# Side-chain mutations in a minibinder against a Thermotogota hydrolase

The target was a hydrolase from Thermotogota.

Target sequence: MYIFVDYDGTLVKNSEEKFMKTYFSILSRKVKLPIEKIFNLVMDSIYEITKIEDPSKNLFERFLESISKKTGKSKDYWYNIFLDFYKNEFDELRKIIKVNKKLTNFIKNSNYKFIFASNPLFPEIAVKKRIDFANLSPENFFYIATMENSHYAKPNPKFFAEILEKIGVAADKCLMIGDTENDKASEKVGIKFINVNNFKPELIKIYFEKYFS

Starting minibinder sequence: SELEKLKKGAKETQKIVNALKKGVKDVTKMMDEIGPTEELEEQFDFLFSQLYHYKKLYNQYMEAIGKAEQ

Backbone model:
């Protein structure tokens, strides 16, 4: 049994607005741009890479191309800025993380194969830190979606289809735990969605028993 | 038409986003000049929360426009 797990609103309970405010405040200081400017640049580039499909390039490559074109700064400039940011200043975000202890304890104490299925809008270095902020480790996950290994984002069903193909697993052996309609898109490829607000370890067992019987 | 309503909504939302960007810029500039105060930090928190909300709404309009034009 394989369980796809979202991050924001699922593994962590913090306000998206508070996270993004803190994220962009720190990034603004790092890049020495006004917060409203760096916010707009990043959000426009994220929108572009999620709307326009190009499966020849992963989402990180496409993000760097987009922000490079919008600013006239090289891809290498932005690559080094973001990696250095994620390596160092990104750690400040730990203090605002509120862990969903019920779900993270379930992950640590069960033998299901968990898939980190956050929207893949962070590179691997940041994703590993986000996992650490939730008091988990990469070893708790059978597969981890990142900008570098992904070509599509939720709610595009191809996000889920790409992962299923990479892990070689049928959709009917999978569940998705998340909190939004973006996560419910898993059902378009045959992965049953469970809203985290309805999550109980016993419900997972009951689903497995029904599937097995 | 549905497309024209979407374009009108996007245009109006963009005006709100631009006003909020100016508000965030003005508050952060004041905090740089006189230092953060509880009142200035509360204004910043409100304006950034609104900016985040309306930027997402603008992007939703743009996505819907793109789908309607297909």
């Amino acid at each position: 049994m394989y369980i796809f797990v979202d991050y924001d609103g699922t593994l962590v309970k913090n306000s998206e607005e508070k996270f993004m405010k803190t994220y962009f405040s720190i990034l603004s200081r790092k890049v020495k741009l006004p917060i409203e400017k760096i916010f707009n640049l990043v959000m426009d580039s994220i929108y572009e890479i999620t709307k326009i499909e190009d499966p020849s390039k992963n989402l990180f490559e496409r993000f760097l191309e987009s922000i490079s074109k919008k600013t006239g700064k090289s891809k290498d400039y932005w690559y080094n800025i973001f990696l250095d940011f994620y390596k160092n200043e990104f750690d400040e975000l730990r203090k605002i993380i509120k862990v969903n202890k019920k779900l993270t304890n379930f992950i640590k104490n069960s033998n299901y194969k968990f898939i980190f299925a956050s929207n893949p809008l962070f590179p691997e270095i940041a994703v590993k830190k986000r996992i650490d902020f939730a008091n988990l480790s990469p070893e708790n996950f059978f597969y981890i979606a990142t900008m570098e290994n992904s070509h599509y984002a939720k709610p595009n069903p191809k996000f889920f289809a790409e992962i299923l193909e990479k892990i070689g697993v049928a959709a009917d052996k999978c569940l998705m735990i998340g909190d939004t309609e973006n996560d419910k898109a898993s059902e378009k490829v045959g992965i049953k969605f469970i809203n985290v607000n309805n999550f109980k370890p016993e419900l997972i067992k009951i689903y497995f028993e029904k599937y097995f019987s | 038409s549905e497309l024209e309503k979407l374009k009108k909504g996007a245009k109006e939302t963009q005006k709100i986003v631009n006003a909020l960007k100016k508000g965030v810029k003005d508050v952060t500039k004041m905090m740089d000049e006189i230092g953060p105060t509880e009142e200035l930090e509360e204004q910043f928190d409100f304006l950034f929360s609104q900016l985040y909300h309306y930027k997402k709404l603008y992007n939703q309009y743009m996505e819907a426009i793109g789908k309607a034009e297909q």

Every structure and outcome described here was predicted by computation, and none was measured.

## 1. Lys55 to Ile

Mutating Lys55 to Ile, on the binder's second helix, gave a design that ranked far worse than the starting sequence. The lysine had rested against the target's Phe39 and Met43, hydrogen bonded to Asn40 and formed a salt bridge with Asp44. Isoleucine could make neither polar interaction, but no reliable complex was predicted, so the cause remained uncertain.

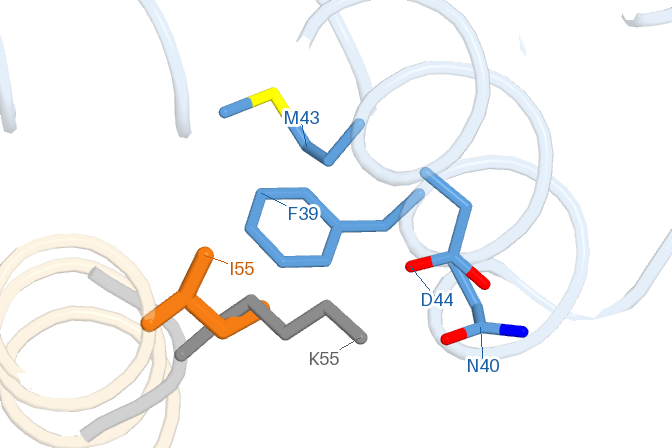
Binder Lys55 (gray) to Ile (orange), with the target's Phe39, Asn40, Met43 and Asp44 in blue. Only one of the repeated predictions is pictured each time, with dashes for its possible hydrogen bonds; the discussion ignores those that don't recur across predictions.

## 2. Lys21 to Met

With Lys21 to Met, on the binder's first helix, the design ranked better and became the parent sequence. Both side chains lay against the target's Glu36 and Asn40, so no new contact explained the gain. The lysine had formed no salt bridge there, and a neutral residue may have been easier to shield from water.

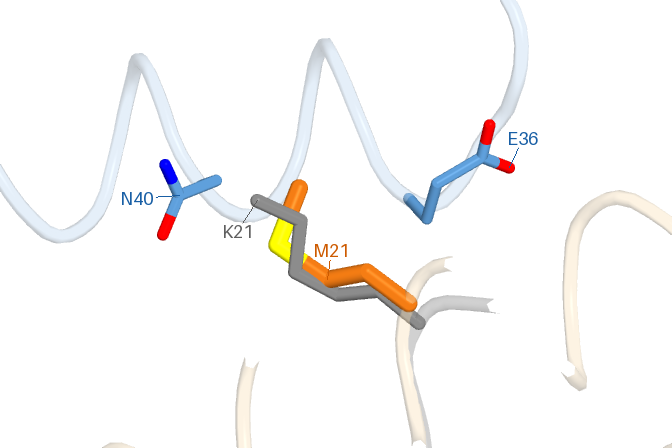
Lys21 to Met, beside the target's Glu36 and Asn40.

## 3. Lys55 to Phe

The Lys55 to Phe mutation left the ranking about level, and the parent sequence was retained. The hydrogen bond to the target's Asn40 and the salt bridge with Asp44 disappeared, while the ring packed against Phe39, Asn40, Met43 and Tyr47. This broader packing plausibly made up for the lost polar interactions.

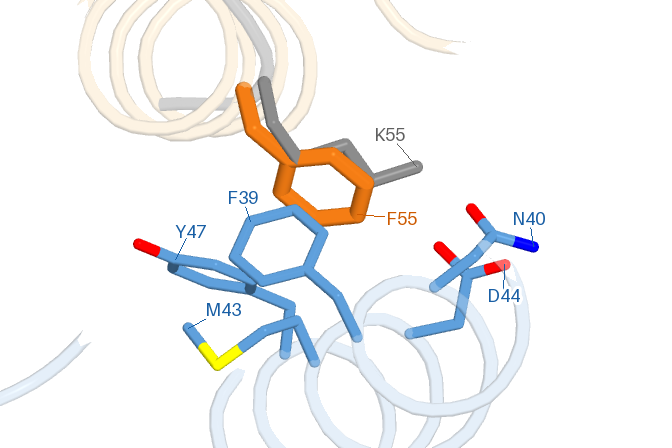
Lys55 to Phe, with the target's Phe39, Asn40, Met43, Asp44 and Tyr47.

## 4. Asp45 to Arg

Changing Asp45 to Arg, on the binder's second helix, produced a design that ranked worse. The aspartate had touched the target's Lys21 and formed a salt bridge with it. Arginine kept the contact but lost the bridge, and placing one positive charge beside another probably added to the cost.

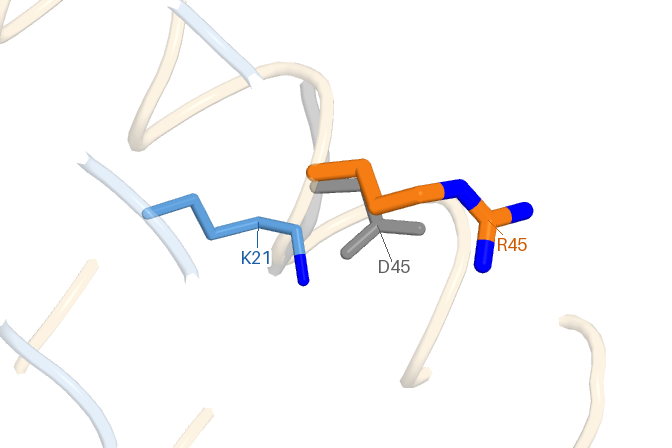
Asp45 to Arg, next to the target's Lys21.

## 5. Phe48 to Asp

The design carrying Phe48 to Asp ranked far worse than the parent sequence. From the binder's second helix, the phenylalanine had nestled among the target's Met20, Lys21, Phe24, Ile35 and Phe39. The mutant could not be placed on the target with confidence. A short, charged side chain was presumably a poor match for this largely hydrophobic patch.

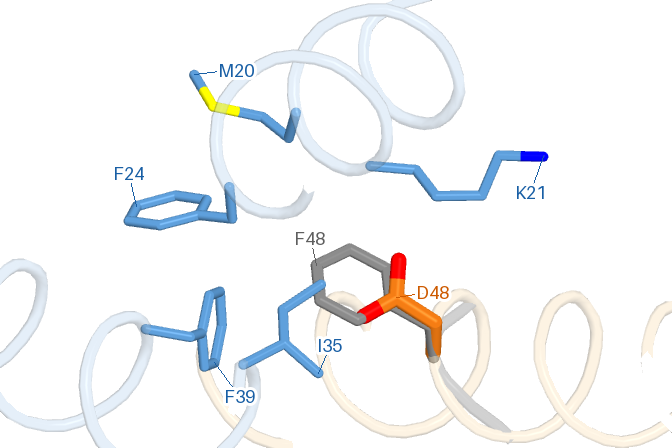
Phe48 to Asp, overlaid on the parent's pose, with the target's Met20, Lys21, Phe24, Ile35 and Phe39.

## 6. Phe48 to Met

Phe48 to Met ranked far worse. Methionine still touched the target's Met20 and Ile35 but no longer reached Lys21, Phe24 or Phe39, and added packing between the binder's Tyr52 and the target's Met43 did not compensate. Hydrophobicity alone seemed insufficient: a flexible chain did not cover the surface that the broad, flat ring had.

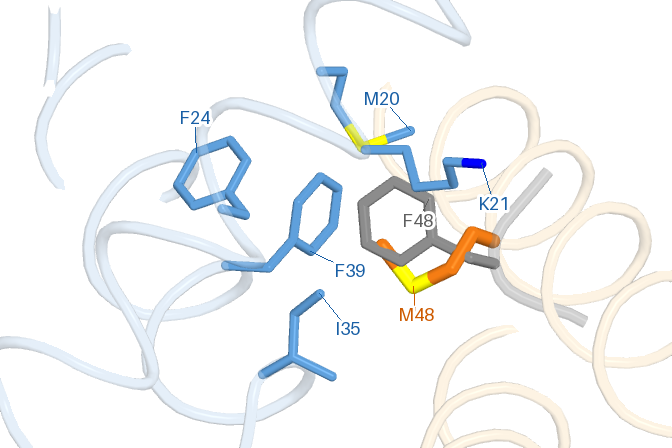
Phe48 to Met, among the target's Met20, Lys21, Phe24, Ile35 and Phe39.

## 7. Lys55 to Ala

After the mutation of Lys55 to Ala, the design ranked worse. Alanine kept contact with the target's Phe39 and made a backbone hydrogen bond with Tyr47, but the interactions with Asn40, Met43 and Asp44 were gone. The binder's Ser49 also lost a hydrogen bond to the target's Glu17. A methyl group apparently offered too little in exchange, although the penalty was milder than with isoleucine.

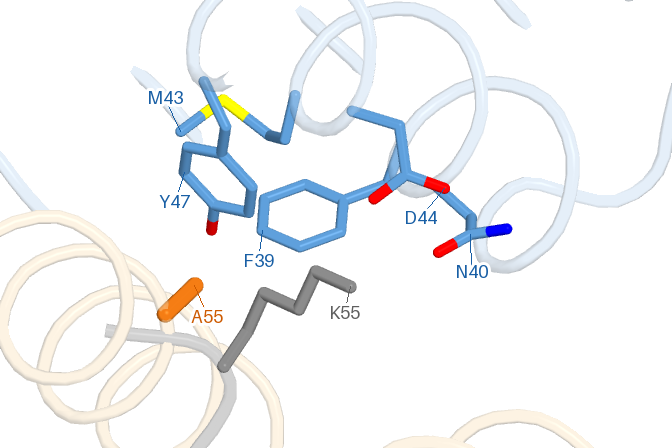
Lys55 to Ala, with the target's Phe39, Asn40, Met43, Asp44 and Tyr47.

## 8. Phe44 to Tyr

Phe44 to Tyr, on the binder's second helix, ranked worse than the parent sequence. Either ring packed against the target's Lys21 and Ile35, so the contacts did not account for the difference. The added hydroxyl gained no hydrogen bond to the target and may have been costly to hold near a nonpolar surface.

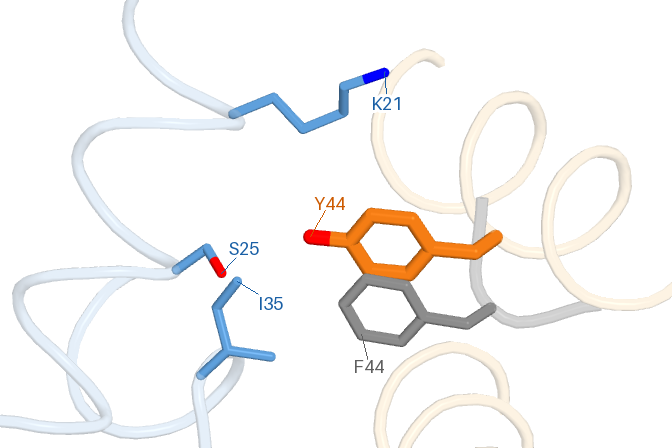
Phe44 to Tyr, near the target's Lys21, Ser25 and Ile35.

## 9. Lys55 to Leu

A far worse ranking followed the mutation of Lys55 to Leu. As with isoleucine, the prediction gave no dependable arrangement of the complex. These branched side chains may have fitted poorly by the target's Phe39 and Met43, offering neither lysine's polar tip nor phenylalanine's flat face. Their doing worse than alanine suggested that shape mattered beyond the simple loss of contacts.

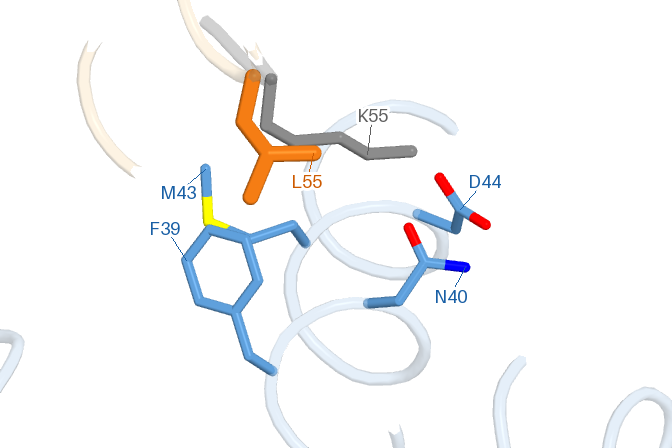
Lys55 to Leu, superimposed on the parent's pose, with the target's Phe39, Asn40, Met43 and Asp44.

## 10. Met21 to Ser

The Met21 to Ser design ranked about the same as the parent sequence, so methionine stayed. Serine still touched the target's Glu36 and replaced packing against Asn40 with a hydrogen bond, while the binder's Lys55 gained packing against Asn40. The similar results for such different neutral residues suggested that the earlier gain owed more to removing lysine than to methionine's bulk.

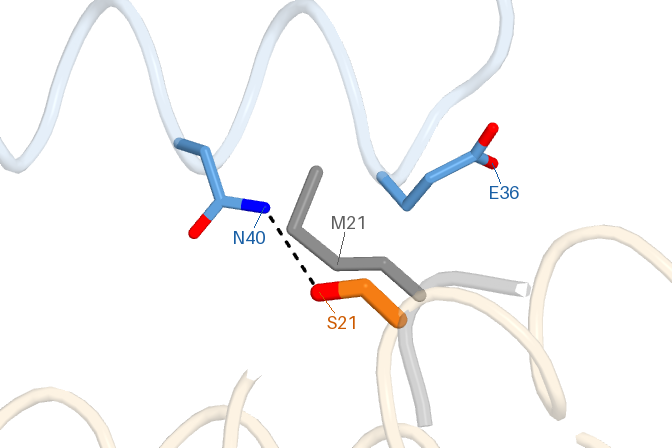
Met21 to Ser, beside the target's Glu36 and Asn40.

## 11. Lys25 to Thr

Mutating Lys25 to Thr, on the binder's first helix, made the design rank worse. Lysine had lain against the target's Glu36, whereas threonine hydrogen bonded to it. The new bond was evidently not enough, perhaps because the shorter side chain covered less surface, or because branching at the beta carbon tends to disfavor a helix.

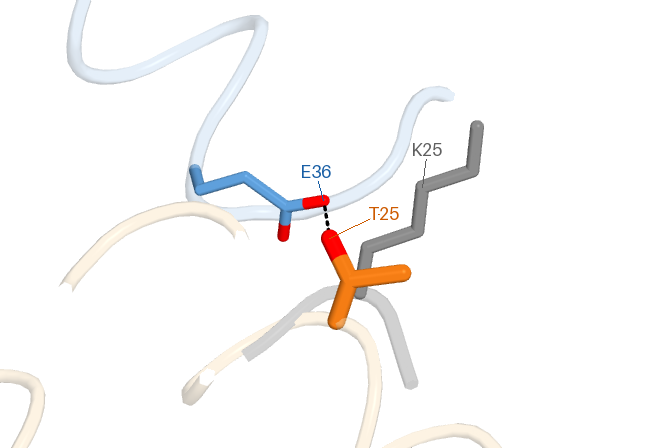
Lys25 to Thr, next to the target's Glu36.

## 12. Glu63 to Asp

Glu63 to Asp, toward the end of the binder's second helix, ranked better and was adopted into the parent sequence. In the preceding parent, glutamate had only grazed the target's Tyr47. Aspartate made a backbone hydrogen bond with Tyr47, packed against Lys51 and formed a salt bridge with that lysine. Shortening the side chain by one methylene probably put the same charge in a more useful place.

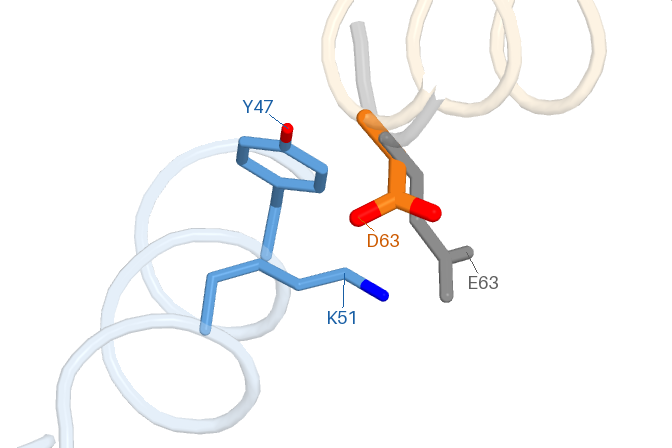
Glu63 to Asp, with the target's Tyr47 and Lys51.

## 13. Asn59 to Phe

The design with Asn59 to Phe, also on the binder's second helix, ranked better and became the parent sequence. Asparagine had touched only the target's Tyr47, while phenylalanine packed against both Tyr47 and Met43. Covering these aromatic and sulfur-containing side chains with a hydrophobic ring likely outweighed the accompanying loss of packing between the binder's Asp63 and the target's Lys51.

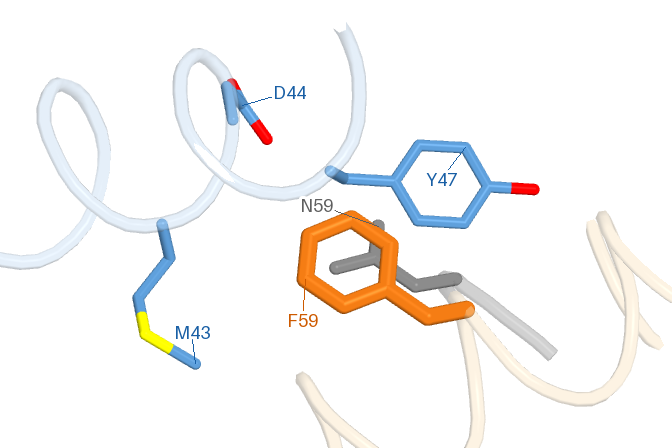
Asn59 to Phe, near the target's Met43, Asp44 and Tyr47.

## 14. Lys56 to Arg

Lys56 to Arg, on the binder's second helix, made no real difference to the ranking and was not kept. Lysine had formed a salt bridge with the target's Glu16, whereas arginine made no persistent contact with the target. That bridge therefore seemed to contribute little, as is common for ion pairs exposed to water.

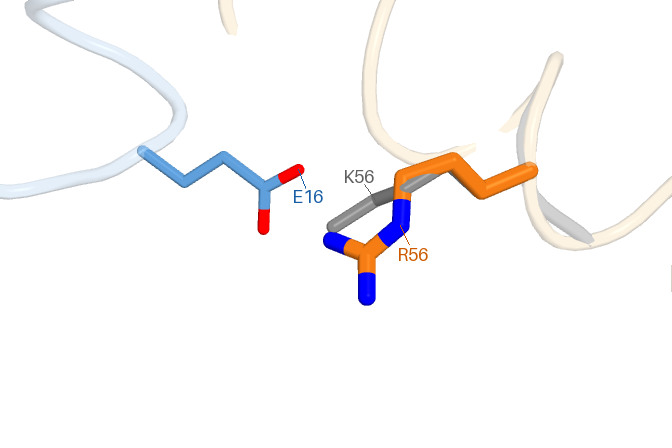
Lys56 to Arg, with the target's Glu16.

## 15. Phe48 to Tyr

With Phe48 to Tyr, the design ranked on a par with the parent sequence, which remained in place. Tyrosine packed against the target's Lys21 and Phe39 and hydrogen bonded to the backbone of that lysine, but lost contact with Met20, Phe24 and Ile35. Packing also lapsed between the binder's Asp45 and the target's Lys21, and between the binder's Tyr52 and the target's Met43. The retained ring and the new hydrogen bond may together have offset these losses.

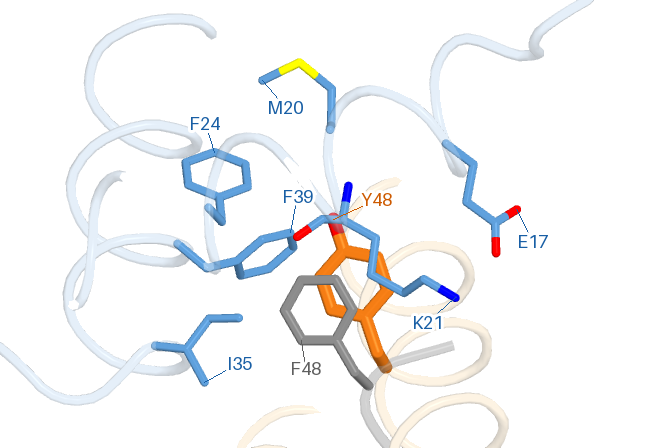
Phe48 to Tyr, among the target's Glu17, Met20, Lys21, Phe24, Ile35 and Phe39.

## 16. Lys55 to Arg

The mutation of Lys55 to Arg gave a design that ranked far worse. Arginine reproduced lysine's packing against the target's Phe39 and Met43, its hydrogen bond to Asn40 and its salt bridge with Asp44. Farther along the helix, the binder's Asp63 lost a hydrogen bond to the target's Tyr47. The larger guanidinium group may have disturbed the fit, but the contacts did not explain so large a drop.

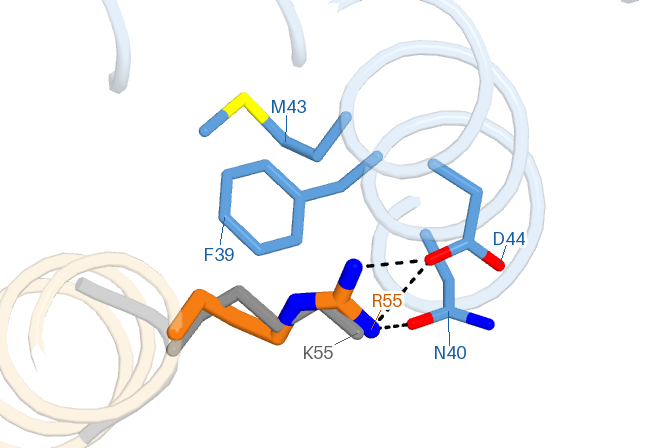
Lys55 to Arg, with the target's Phe39, Asn40, Met43 and Asp44.

## 17. Lys25 to Tyr

For Lys25 to Tyr the ranking was essentially unchanged, and the parent sequence stood. Tyrosine kept the packing against the target's Glu36 and extended it to Pro34, while the binder's Tyr52 lost contact with the target's Met43. Taken with the threonine result, this suggested that the position needed a side chain long enough to lie against Glu36, but not necessarily a positive charge.

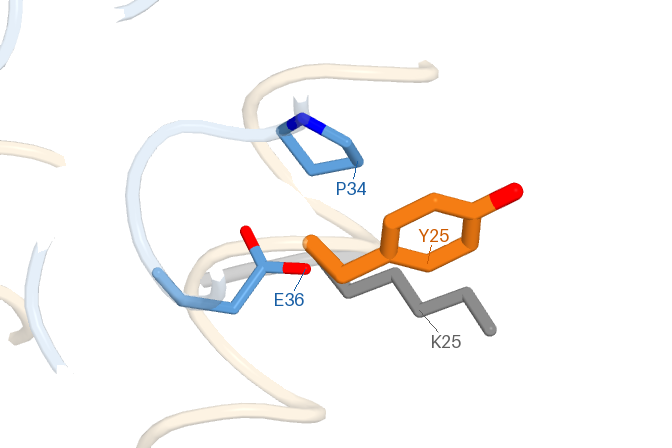
Lys25 to Tyr, beside the target's Pro34 and Glu36.

## 18. Phe48 to His

Phe48 to His ranked far worse, and no trustworthy complex emerged. Histidine is aromatic, but its ring is smaller and more polar than that of phenylalanine. It probably could not fill the hydrophobic patch around the target's Met20, Phe24, Ile35 and Phe39. Of the replacements tried here, only tyrosine, which preserves the six-membered ring, held the ranking.

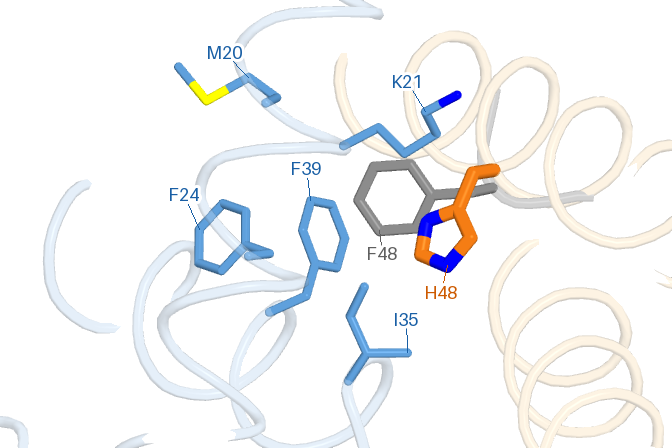
Phe48 to His, overlaid on the parent's pose, with the target's Met20, Lys21, Phe24, Ile35 and Phe39.

## The resulting design and what the target favored

The best design came from step 13 and combined Lys21 to Met, Glu63 to Asp and Asn59 to Phe. It ranked far better than the starting sequence, and its interface was predicted with confidence.

Final sequence: SELEKLKKGAKETQKIVNALMKGVKDVTKMMDEIGPTEELEEQFDFLFSQLYHYKKLYFQYMDAIGKAEQ

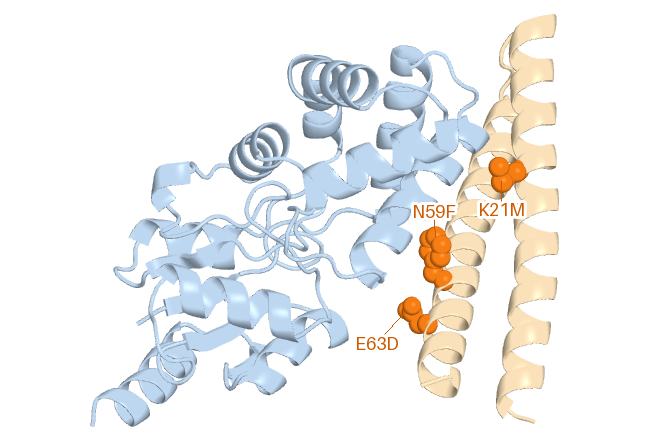
The whole final complex, with the target in pale blue, the binder in pale orange and the side chains that differ from the start as orange spheres.

The predictions favored an interface built on the binder's second helix, with aromatic rings over the target's hydrophobic residues. Position 48 called for phenylalanine or tyrosine at the patch around the target's Phe39. Phenylalanine was preferred to tyrosine at position 44, against the target's Lys21 and Ile35, and to asparagine at position 59, against Met43 and Tyr47. The binder's Leu51, Tyr52 and Met62 added packing but were never varied.

Position 55 was selective, favoring lysine, which reached the target's Asn40 and Asp44, or phenylalanine, which packed more widely. Aspartate suited positions 45 and 63, opposite the target's Lys21 and Lys51, whereas the salt bridge from position 56 appeared dispensable. On the binder's first helix, the predictions favored neutral methionine or serine over lysine at position 21, and a long side chain such as lysine or tyrosine at position 25.

The mutations predicted to be most damaging were aspartate, methionine or histidine at position 48, and isoleucine, leucine or arginine at position 55. Milder penalties argued against alanine at 55, arginine at 45, tyrosine at 44 and threonine at 25.